Designing a minibinder for a Pseudonocardia TraR/DksA family transcriptional regulator

Target sequence: MPVTTHRPPPQRPGRRPGRRPGRREPDPPQLAGLRAALQAERRFRVEQLAVPPSAAVDPDGTALAEVRAAVLDGARRALTDIDDALAAMRQGRYTRCRGCAGPIPWVLLQAIPRTRLCPACQATAVDDAR

Starting binder sequence: SVEEEREKARDALTSIVKKGPSLSAFLKKINKARAKAKKAGDKFLVRDIEDFEKRVNFLFSKYDDGDIDEDELSSKLEYLIEQMLDPGASAFV

Every structure and binding outcome here is a computed prediction, with no measurement behind it.

1. Binder Leu80 rests against target Ile112. What does replacing leucine 80 with histidine predict for target engagement? Result: Much weaker predicted engagement, so the starting design remains the running best. No reliable bound arrangement emerges. A polar ring probably suits this hydrophobic contact poorly.

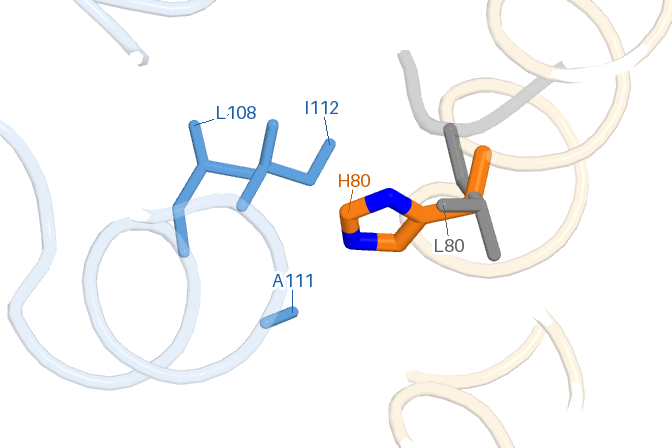
Leucine 80 to histidine, overlaid on the earlier pose near target Leu108, Ala111 and Ile112, with the old side chain gray, the new one orange and target residues blue. Each close-up shows one of several predicted models, with close polar atoms joined by dashes; only those that persist from model to model count as bonds in the text.

2. This round changes arginine 10 to lysine, isoleucine 68 to threonine and tyrosine 79 to asparagine. Binder Arg10 has no lasting contact, and Ile68 meets target Val107. Tyr79 lies against target Leu108, Ile112, Thr115, Pro119 and Gln122 and hydrogen-bonds to the Leu117 backbone. Which should bind more strongly, variant or running best? Result: The running best, by a wide predicted margin. The variant cannot be placed with confidence. Shrinking two nonpolar contact surfaces may be responsible.

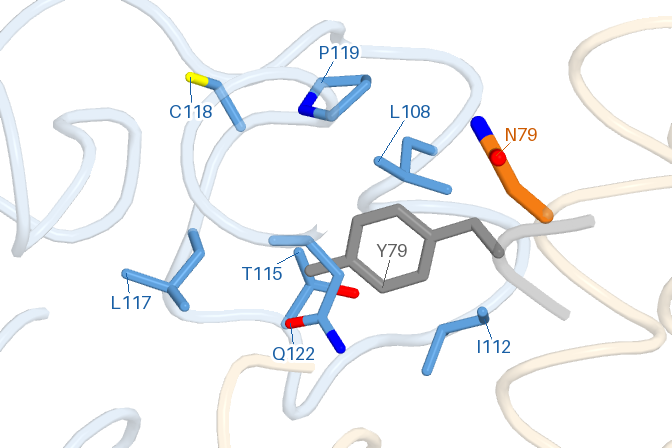
Tyrosine 79 to asparagine, overlaid on the earlier pose near target Leu108, Ile112, Leu117 and Pro119.

3. Binder Asp48 forms a salt bridge with target Arg45, while Arg10 and Asp65 have no steady partners. Do arginine 10 to threonine, aspartate 48 to asparagine and aspartate 65 to proline push predicted affinity up or down? Result: Neither, it seems, and the running best stays. Asn48 hydrogen-bonds to target Arg45 and touches target Phe44, while binder Lys76 loses target Val107. A neutral hydrogen bond may be enough beside this arginine.

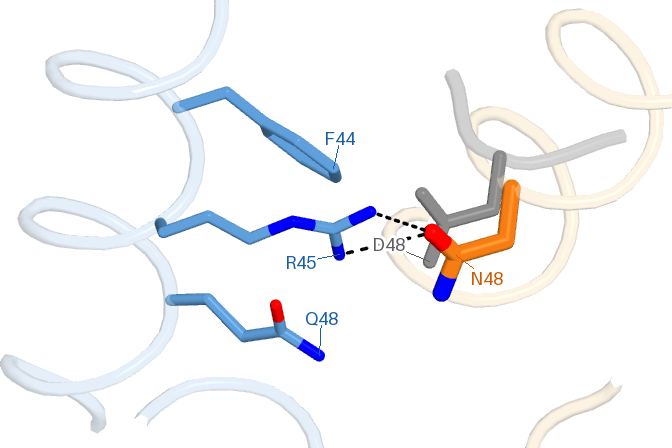
Aspartate 48 to asparagine, with target Phe44, Arg45 and Gln48.

4. Binder Asp64 makes no regular contact, and Tyr79 fills the patch around target Leu108 and Pro119. What follows from aspartate 64 to glutamate with tyrosine 79 to lysine? Result: Engagement is predicted to weaken sharply, and no dependable pose is found. The likelier cause is putting a charge into a largely nonpolar patch, though neither replacement is tried alone.

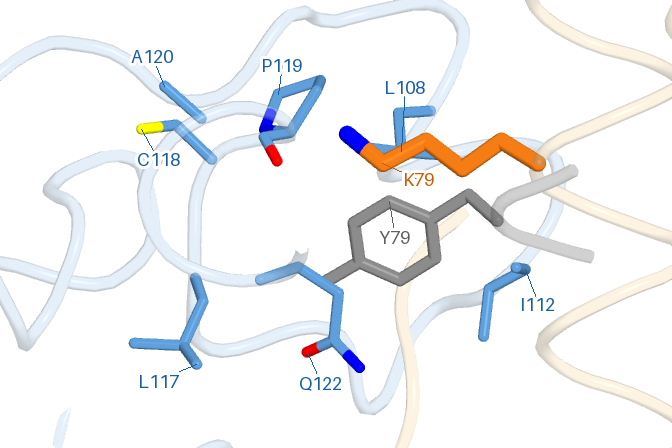
Tyrosine 79 to lysine, overlaid on the earlier pose near target Leu108, Ile112, Pro119 and Gln122.

5. Binder Phe58 leans on target Gln110 and Ala111. Gln83 hydrogen-bonds to target Gln122 and makes a backbone hydrogen bond with Arg114. How does phenylalanine 58 to leucine with glutamine 83 to tyrosine rank against the running best? Result: The running best is predicted to bind far more strongly. The variant's placement is uncertain. Either losing the flat ring at 58 or adding bulk at 83 could be the cause.

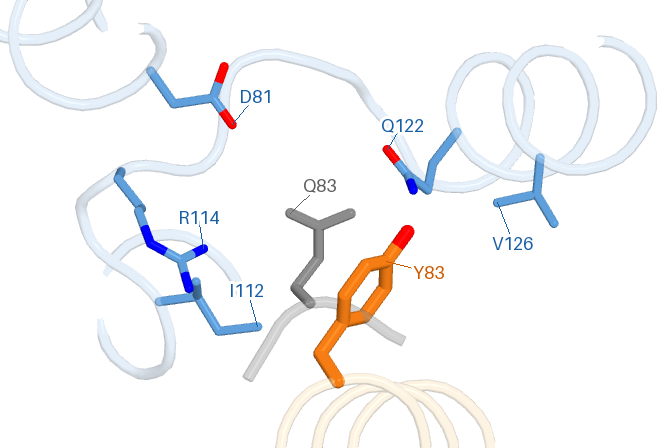
Glutamine 83 to tyrosine, overlaid on the earlier pose near target Ile112, Arg114, Gln122 and Val126.

6. Binder Arg55 touches target Ala111 and hydrogen-bonds to its backbone, while Asp67 has no steady partner. Which way do arginine 55 to tyrosine and aspartate 67 to asparagine move affinity? Result: Down, in the prediction. Tyr55 still touches Ala111 but lacks the hydrogen bond, and Asn67 gains nothing. A rigid ring may fit here less well than a flexible, positive side chain.

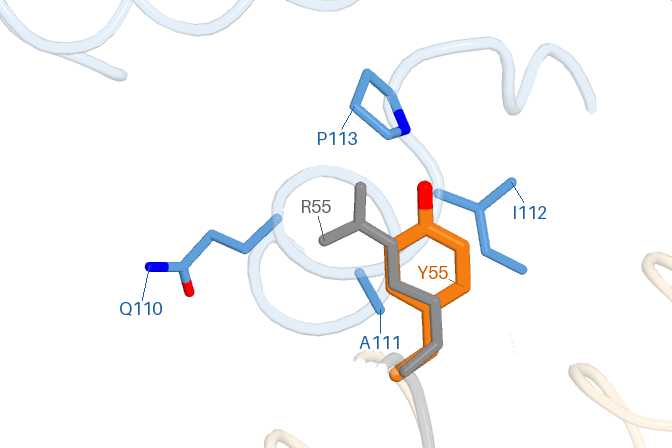
Arginine 55 to tyrosine, with target Gln110, Ala111, Ile112 and Pro113.

7. Binder Phe58 sits on target Gln110 and Ala111, and Glu82 grazes target Gln122 and Val126. What would you expect from phenylalanine 58 to tryptophan with glutamate 82 to histidine? Result: Much weaker computed engagement, with no trustworthy pose. Together with round 5, this suggests that position 58 is sensitive to size, but both rounds include another replacement.

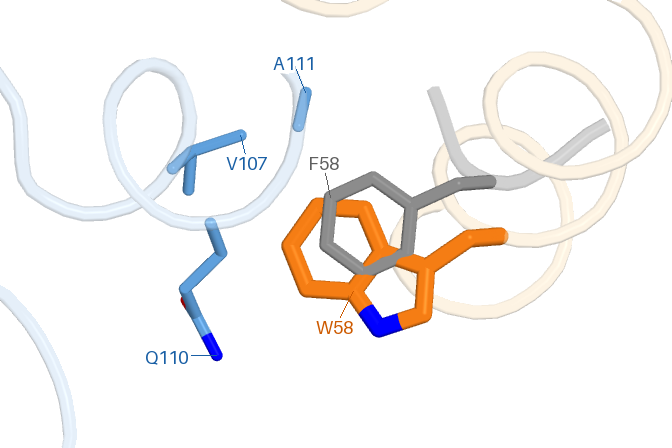
Phenylalanine 58 to tryptophan, with target Val107, Gln110 and Ala111.

8. Next come aspartate 67 to glutamate, leucine 80 to isoleucine and aspartate 86 to glycine. Binder Asp67 is unpartnered, Leu80 meets target Ile112, and Asp86 brushes target Val71. Does the variant or the running best rank higher? Result: The running best is predicted to bind more strongly. The binder shifts, with Ile80 still on Ile112, Glu67 grazing target Arg19 and Gly86 out of contact. Glycine and branched isoleucine both favor helices less than leucine does, so the binder's last helix may suffer.

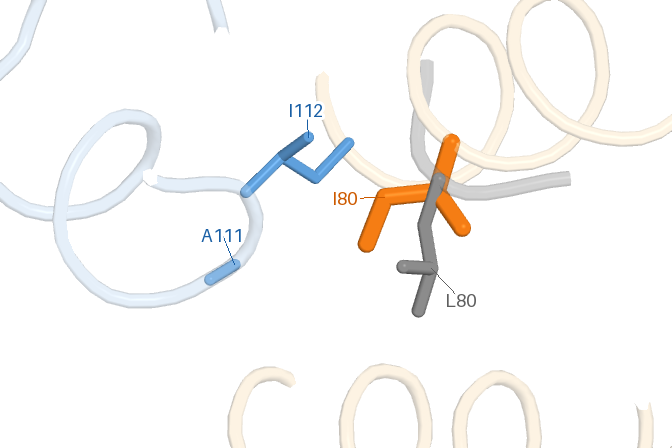
Leucine 80 to isoleucine, with target Ala111 and Ile112.

9. Binder Arg55 hydrogen-bonds to the target Ala111 backbone, and Tyr79 spans the patch from target Leu108 to Gln122. Do arginine 55 to lysine and tyrosine 79 to leucine raise or lower affinity? Result: Predicted affinity rises greatly, and this becomes the running best. Lys55 keeps touching Ala111, and Leu79 keeps Leu108, Pro119 and Gln122, but both hydrogen bonds to the target backbone go. Binder Gln83 also loses its bond to Gln122, and Pro87 leaves target Ala70. These losses do not explain the gain, though a compact leucine may seat more easily.

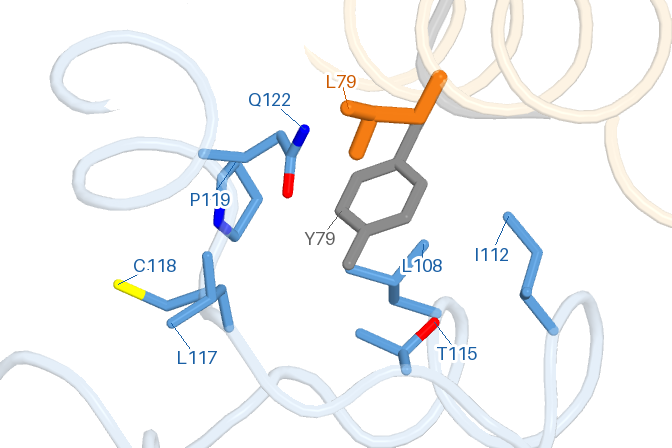
Tyrosine 79 to leucine, with target Leu108, Ile112, Leu117, Pro119 and Gln122.

10. Binder Ser75 has no lasting contact with the target. What is the consequence of serine 75 to glutamate? Result: Stronger predicted engagement, and the replacement is carried forward. Glu75 reaches target Pro119, the pose shifts, and binder Lys43 gives up its salt bridge with target Glu47. The longer side chain probably extends the packing, and glutamate also suits a helix.

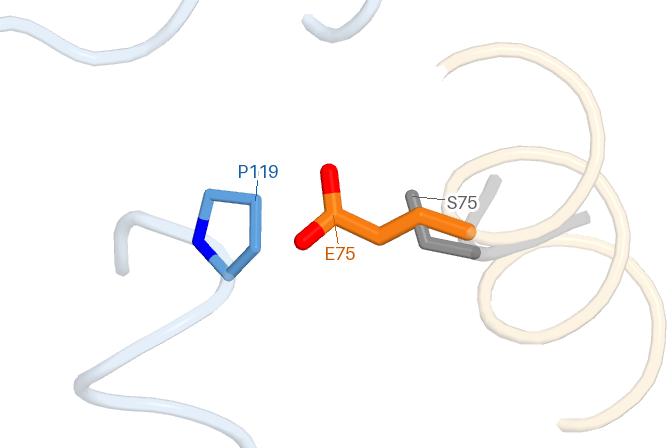
Serine 75 to glutamate, with target Pro119.

11. Binder Leu79 nestles against target Leu108, Pro119 and Gln122. How does leucine 79 to tyrosine compare with the running best? Result: The running best is far stronger in the prediction. Yet Tyr79 recovers Ile112, Thr115 and the Leu117 backbone bond, and as the binder shifts, its Lys55 reaches target Ile112 and its Pro87 reaches target Gly74. More contacts need not mean a better fit. Leucine is preferred in this setting, which suggests it helped in round 9.

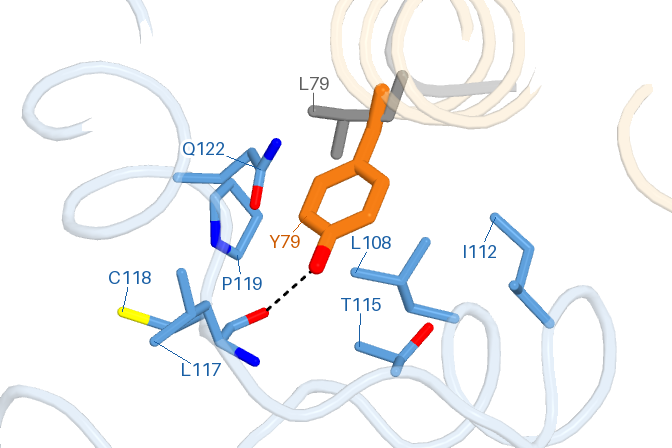
Leucine 79 to tyrosine, with target Leu108, Ile112, Thr115, Leu117, Pro119 and Gln122.

12. This round combines leucine 79 to tyrosine, glutamine 83 to proline and proline 87 to leucine. Binder Leu79 touches target Leu108, Pro119 and Gln122, Gln83 rests on target Arg114, and Pro87 skims target Val71. Does affinity go up or down? Result: Up, as predicted, and all three join the running best. Tyr79 regains its broad contacts and adds a backbone hydrogen bond with Gln122. Pro83 lightly touches Ile112, Arg114 and Gln122, and Leu87 lies along target Arg45. Binder Lys55, Phe58 and Lys76 gain target Ile112, Val107 and Pro105 respectively, while binder Asp48, Leu59 and Ile68 lose packing. Since tyrosine alone fares badly, one or both companions matter, perhaps because moving the proline reshapes the helix to accommodate the ring.

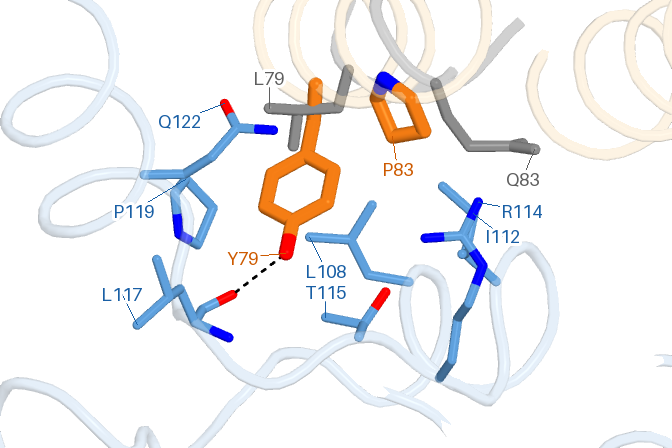
Leucine 79 to tyrosine and glutamine 83 to proline, with target Leu108, Ile112, Arg114, Leu117, Pro119 and Gln122.

13. Binder Val2 contacts target Glu66 and Val67, and Glu5 just reaches Val67. What do valine 2 to threonine and glutamate 5 to leucine do to engagement? Result: No real change is predicted, so neither is kept. Both positions keep their contacts, though binder Phe58 loses target Val107. Threonine closely matches valine's shape, and position 5 is probably too peripheral to matter.

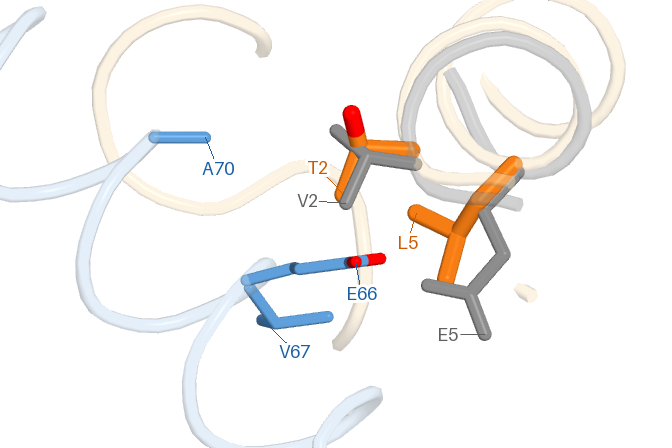
Valine 2 to threonine and glutamate 5 to leucine, with target Glu66, Val67 and Ala70.

14. Binder Leu87 lies against target Arg45. Which ranks higher, leucine 87 to glutamine or the running best? Result: Neither; their predicted binding looks equivalent, and leucine stays. Gln87 still rests on Arg45 and hydrogen-bonds to target Arg45, Gln48 and the Val71 backbone, while binder Phe58 and Lys76 lose target Val107. The new bonds may only offset lost packing and the cost of shedding water.

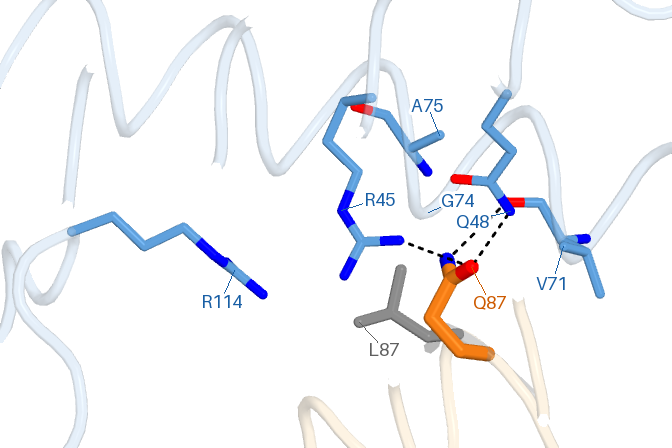
Leucine 87 to glutamine, with target Arg45, Gln48 and Val71.

15. Binder Glu7 grazes target Arg130, Leu59 grazes target Val107, and Glu75 rests on target Pro119. Where do glutamate 7 to alanine, leucine 59 to alanine and glutamate 75 to phenylalanine take affinity? Result: Down, by the computation. Phe75 keeps Pro119, but neither alanine holds a contact. Binder Lys55 gains a hydrogen bond to the target Ala111 backbone, while Phe58 comes away from Val107, Gln110 and Ala111. Leu59 may normally support its neighbor Phe58, though this is not isolated.

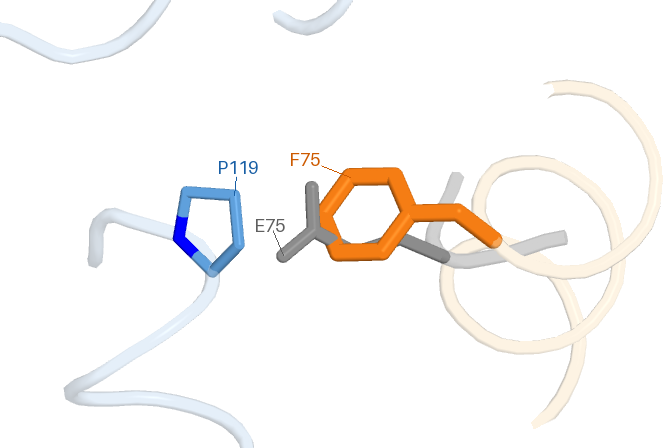
Glutamate 75 to phenylalanine, with target Pro119.

16. Binder Asp64 has no steady contact, and Lys76 stretches across target Pro105, Val107 and Leu108. What should aspartate 64 to alanine with lysine 76 to tyrosine do? Result: Predicted engagement is about the same, and the running best stands. Ala64 remains unpartnered, Tyr76 keeps the lysine's contacts and adds Pro119, and binder Phe58 loses Val107. Position 76 seems to need nonpolar surface more than charge.

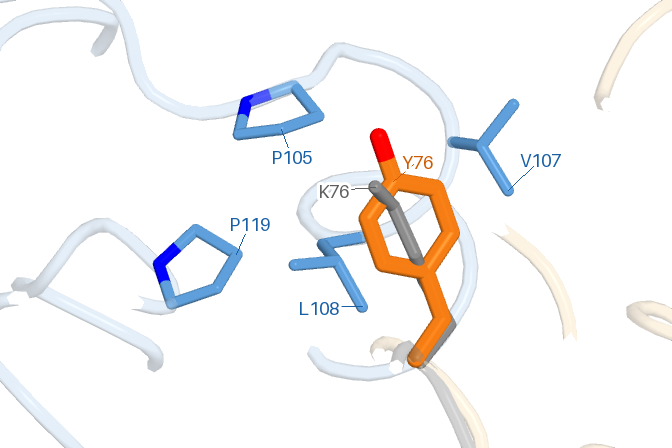
Lysine 76 to tyrosine, with target Pro105, Val107, Leu108 and Pro119.

17. The binder's Phe44 meets the target's Phe44, Glu47, Gln48 and Val51, and binder Leu80 meets target Ile112. How does phenylalanine 44 to methionine with leucine 80 to methionine rank? Result: Level with the running best in predicted binding, so it is not adopted. Met44 keeps all but Val51, and Met80 only brushes Ile112. Flexible, hydrophobic methionine appears an adequate substitute at both sites.

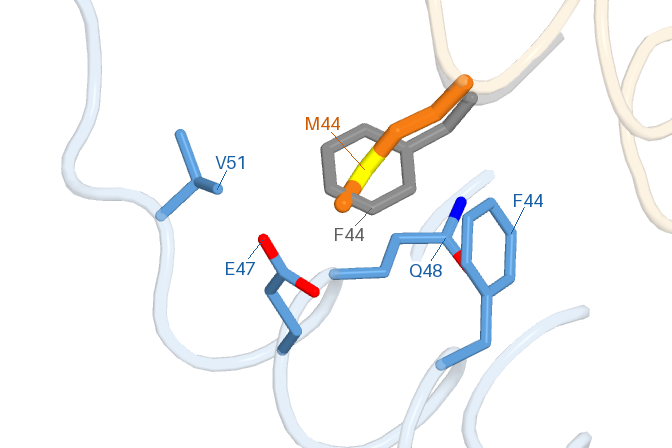
Binder phenylalanine 44 to methionine, with target Phe44, Glu47, Gln48 and Val51.

18. Binder Leu59 skims target Val107, Pro83 lightly touches target Ile112, Arg114 and Gln122, and Leu87 rests on target Arg45. Do leucine 59 to glutamine, proline 83 to alanine and leucine 87 to glutamine push affinity up or down? Result: Steeply down, in the prediction. Gln59 has no stable contact, Ala83 settles on Ile112, and Gln87 hydrogen-bonds to Arg45. The binder shifts, gaining some contacts, but its Lys55 leaves target Ala111 and Ile112 and its Phe58 leaves Val107. Gln87 alone is neutral, so losing Pro83, Leu59 or both is the likely cause.

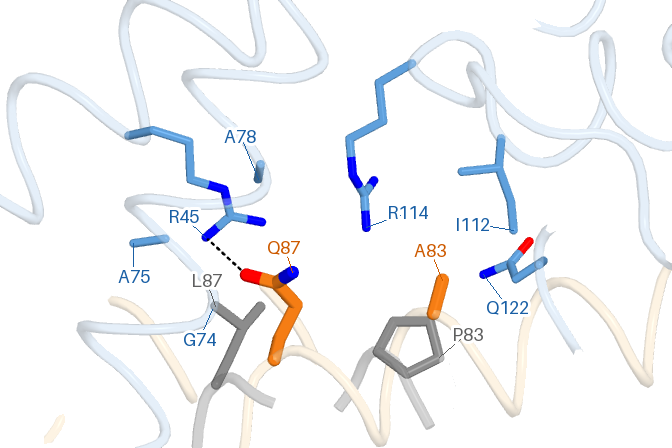
Leucine 87 to glutamine and proline 83 to alanine, with target Arg45, Ile112, Arg114 and Gln122.

The best design overall comes from round 12, and it is predicted to bind far better than the start, with a confidently modelled interface. It carries arginine 55 to lysine, serine 75 to glutamate, glutamine 83 to proline and proline 87 to leucine.

Final binder sequence: SVEEEREKARDALTSIVKKGPSLSAFLKKINKARAKAKKAGDKFLVRDIEDFEKKVNFLFSKYDDGDIDEDELSEKLEYLIEPMLDLGASAFV

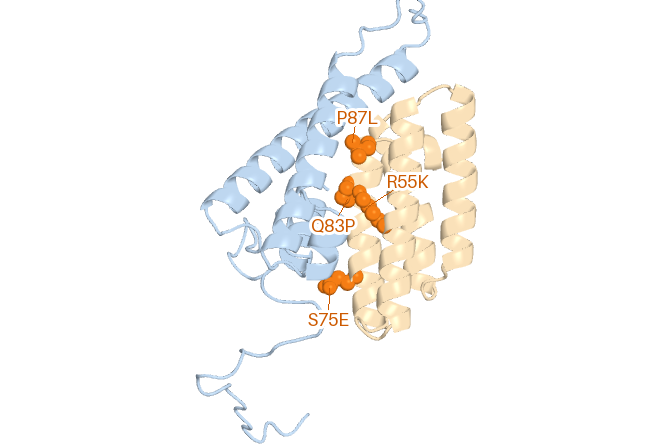
The final complex, with the target pale blue, the binder pale orange and side chains that differ from the start as orange spheres.

The predictions favor nonpolar coverage of the target surface formed by Val107, Leu108, Ala111, Ile112 and Pro119. At its center, binder position 79 favors leucine alongside Gln83 and Pro87, or tyrosine alongside Pro83 and Leu87. Around it, the favored residues are leucine or methionine at 80, phenylalanine at 58, lysine at 55, glutamate at 75, and lysine or tyrosine at 76.

At the second patch, around target Phe44 and Arg45, the models accept phenylalanine or methionine at binder 44, aspartate or asparagine at 48, and leucine or glutamine at 87. The final design also pairs binder Asp86 with target Arg77.

The predictions argue against histidine at 80 and against Tyr79 without its companion replacements. With less certainty, because other replacements come along, they disfavor asparagine or lysine at 79, resizing Phe58, tyrosine at 55, and giving up Leu59 or Pro83. Extra contacts and hydrogen bonds do not by themselves improve predicted binding.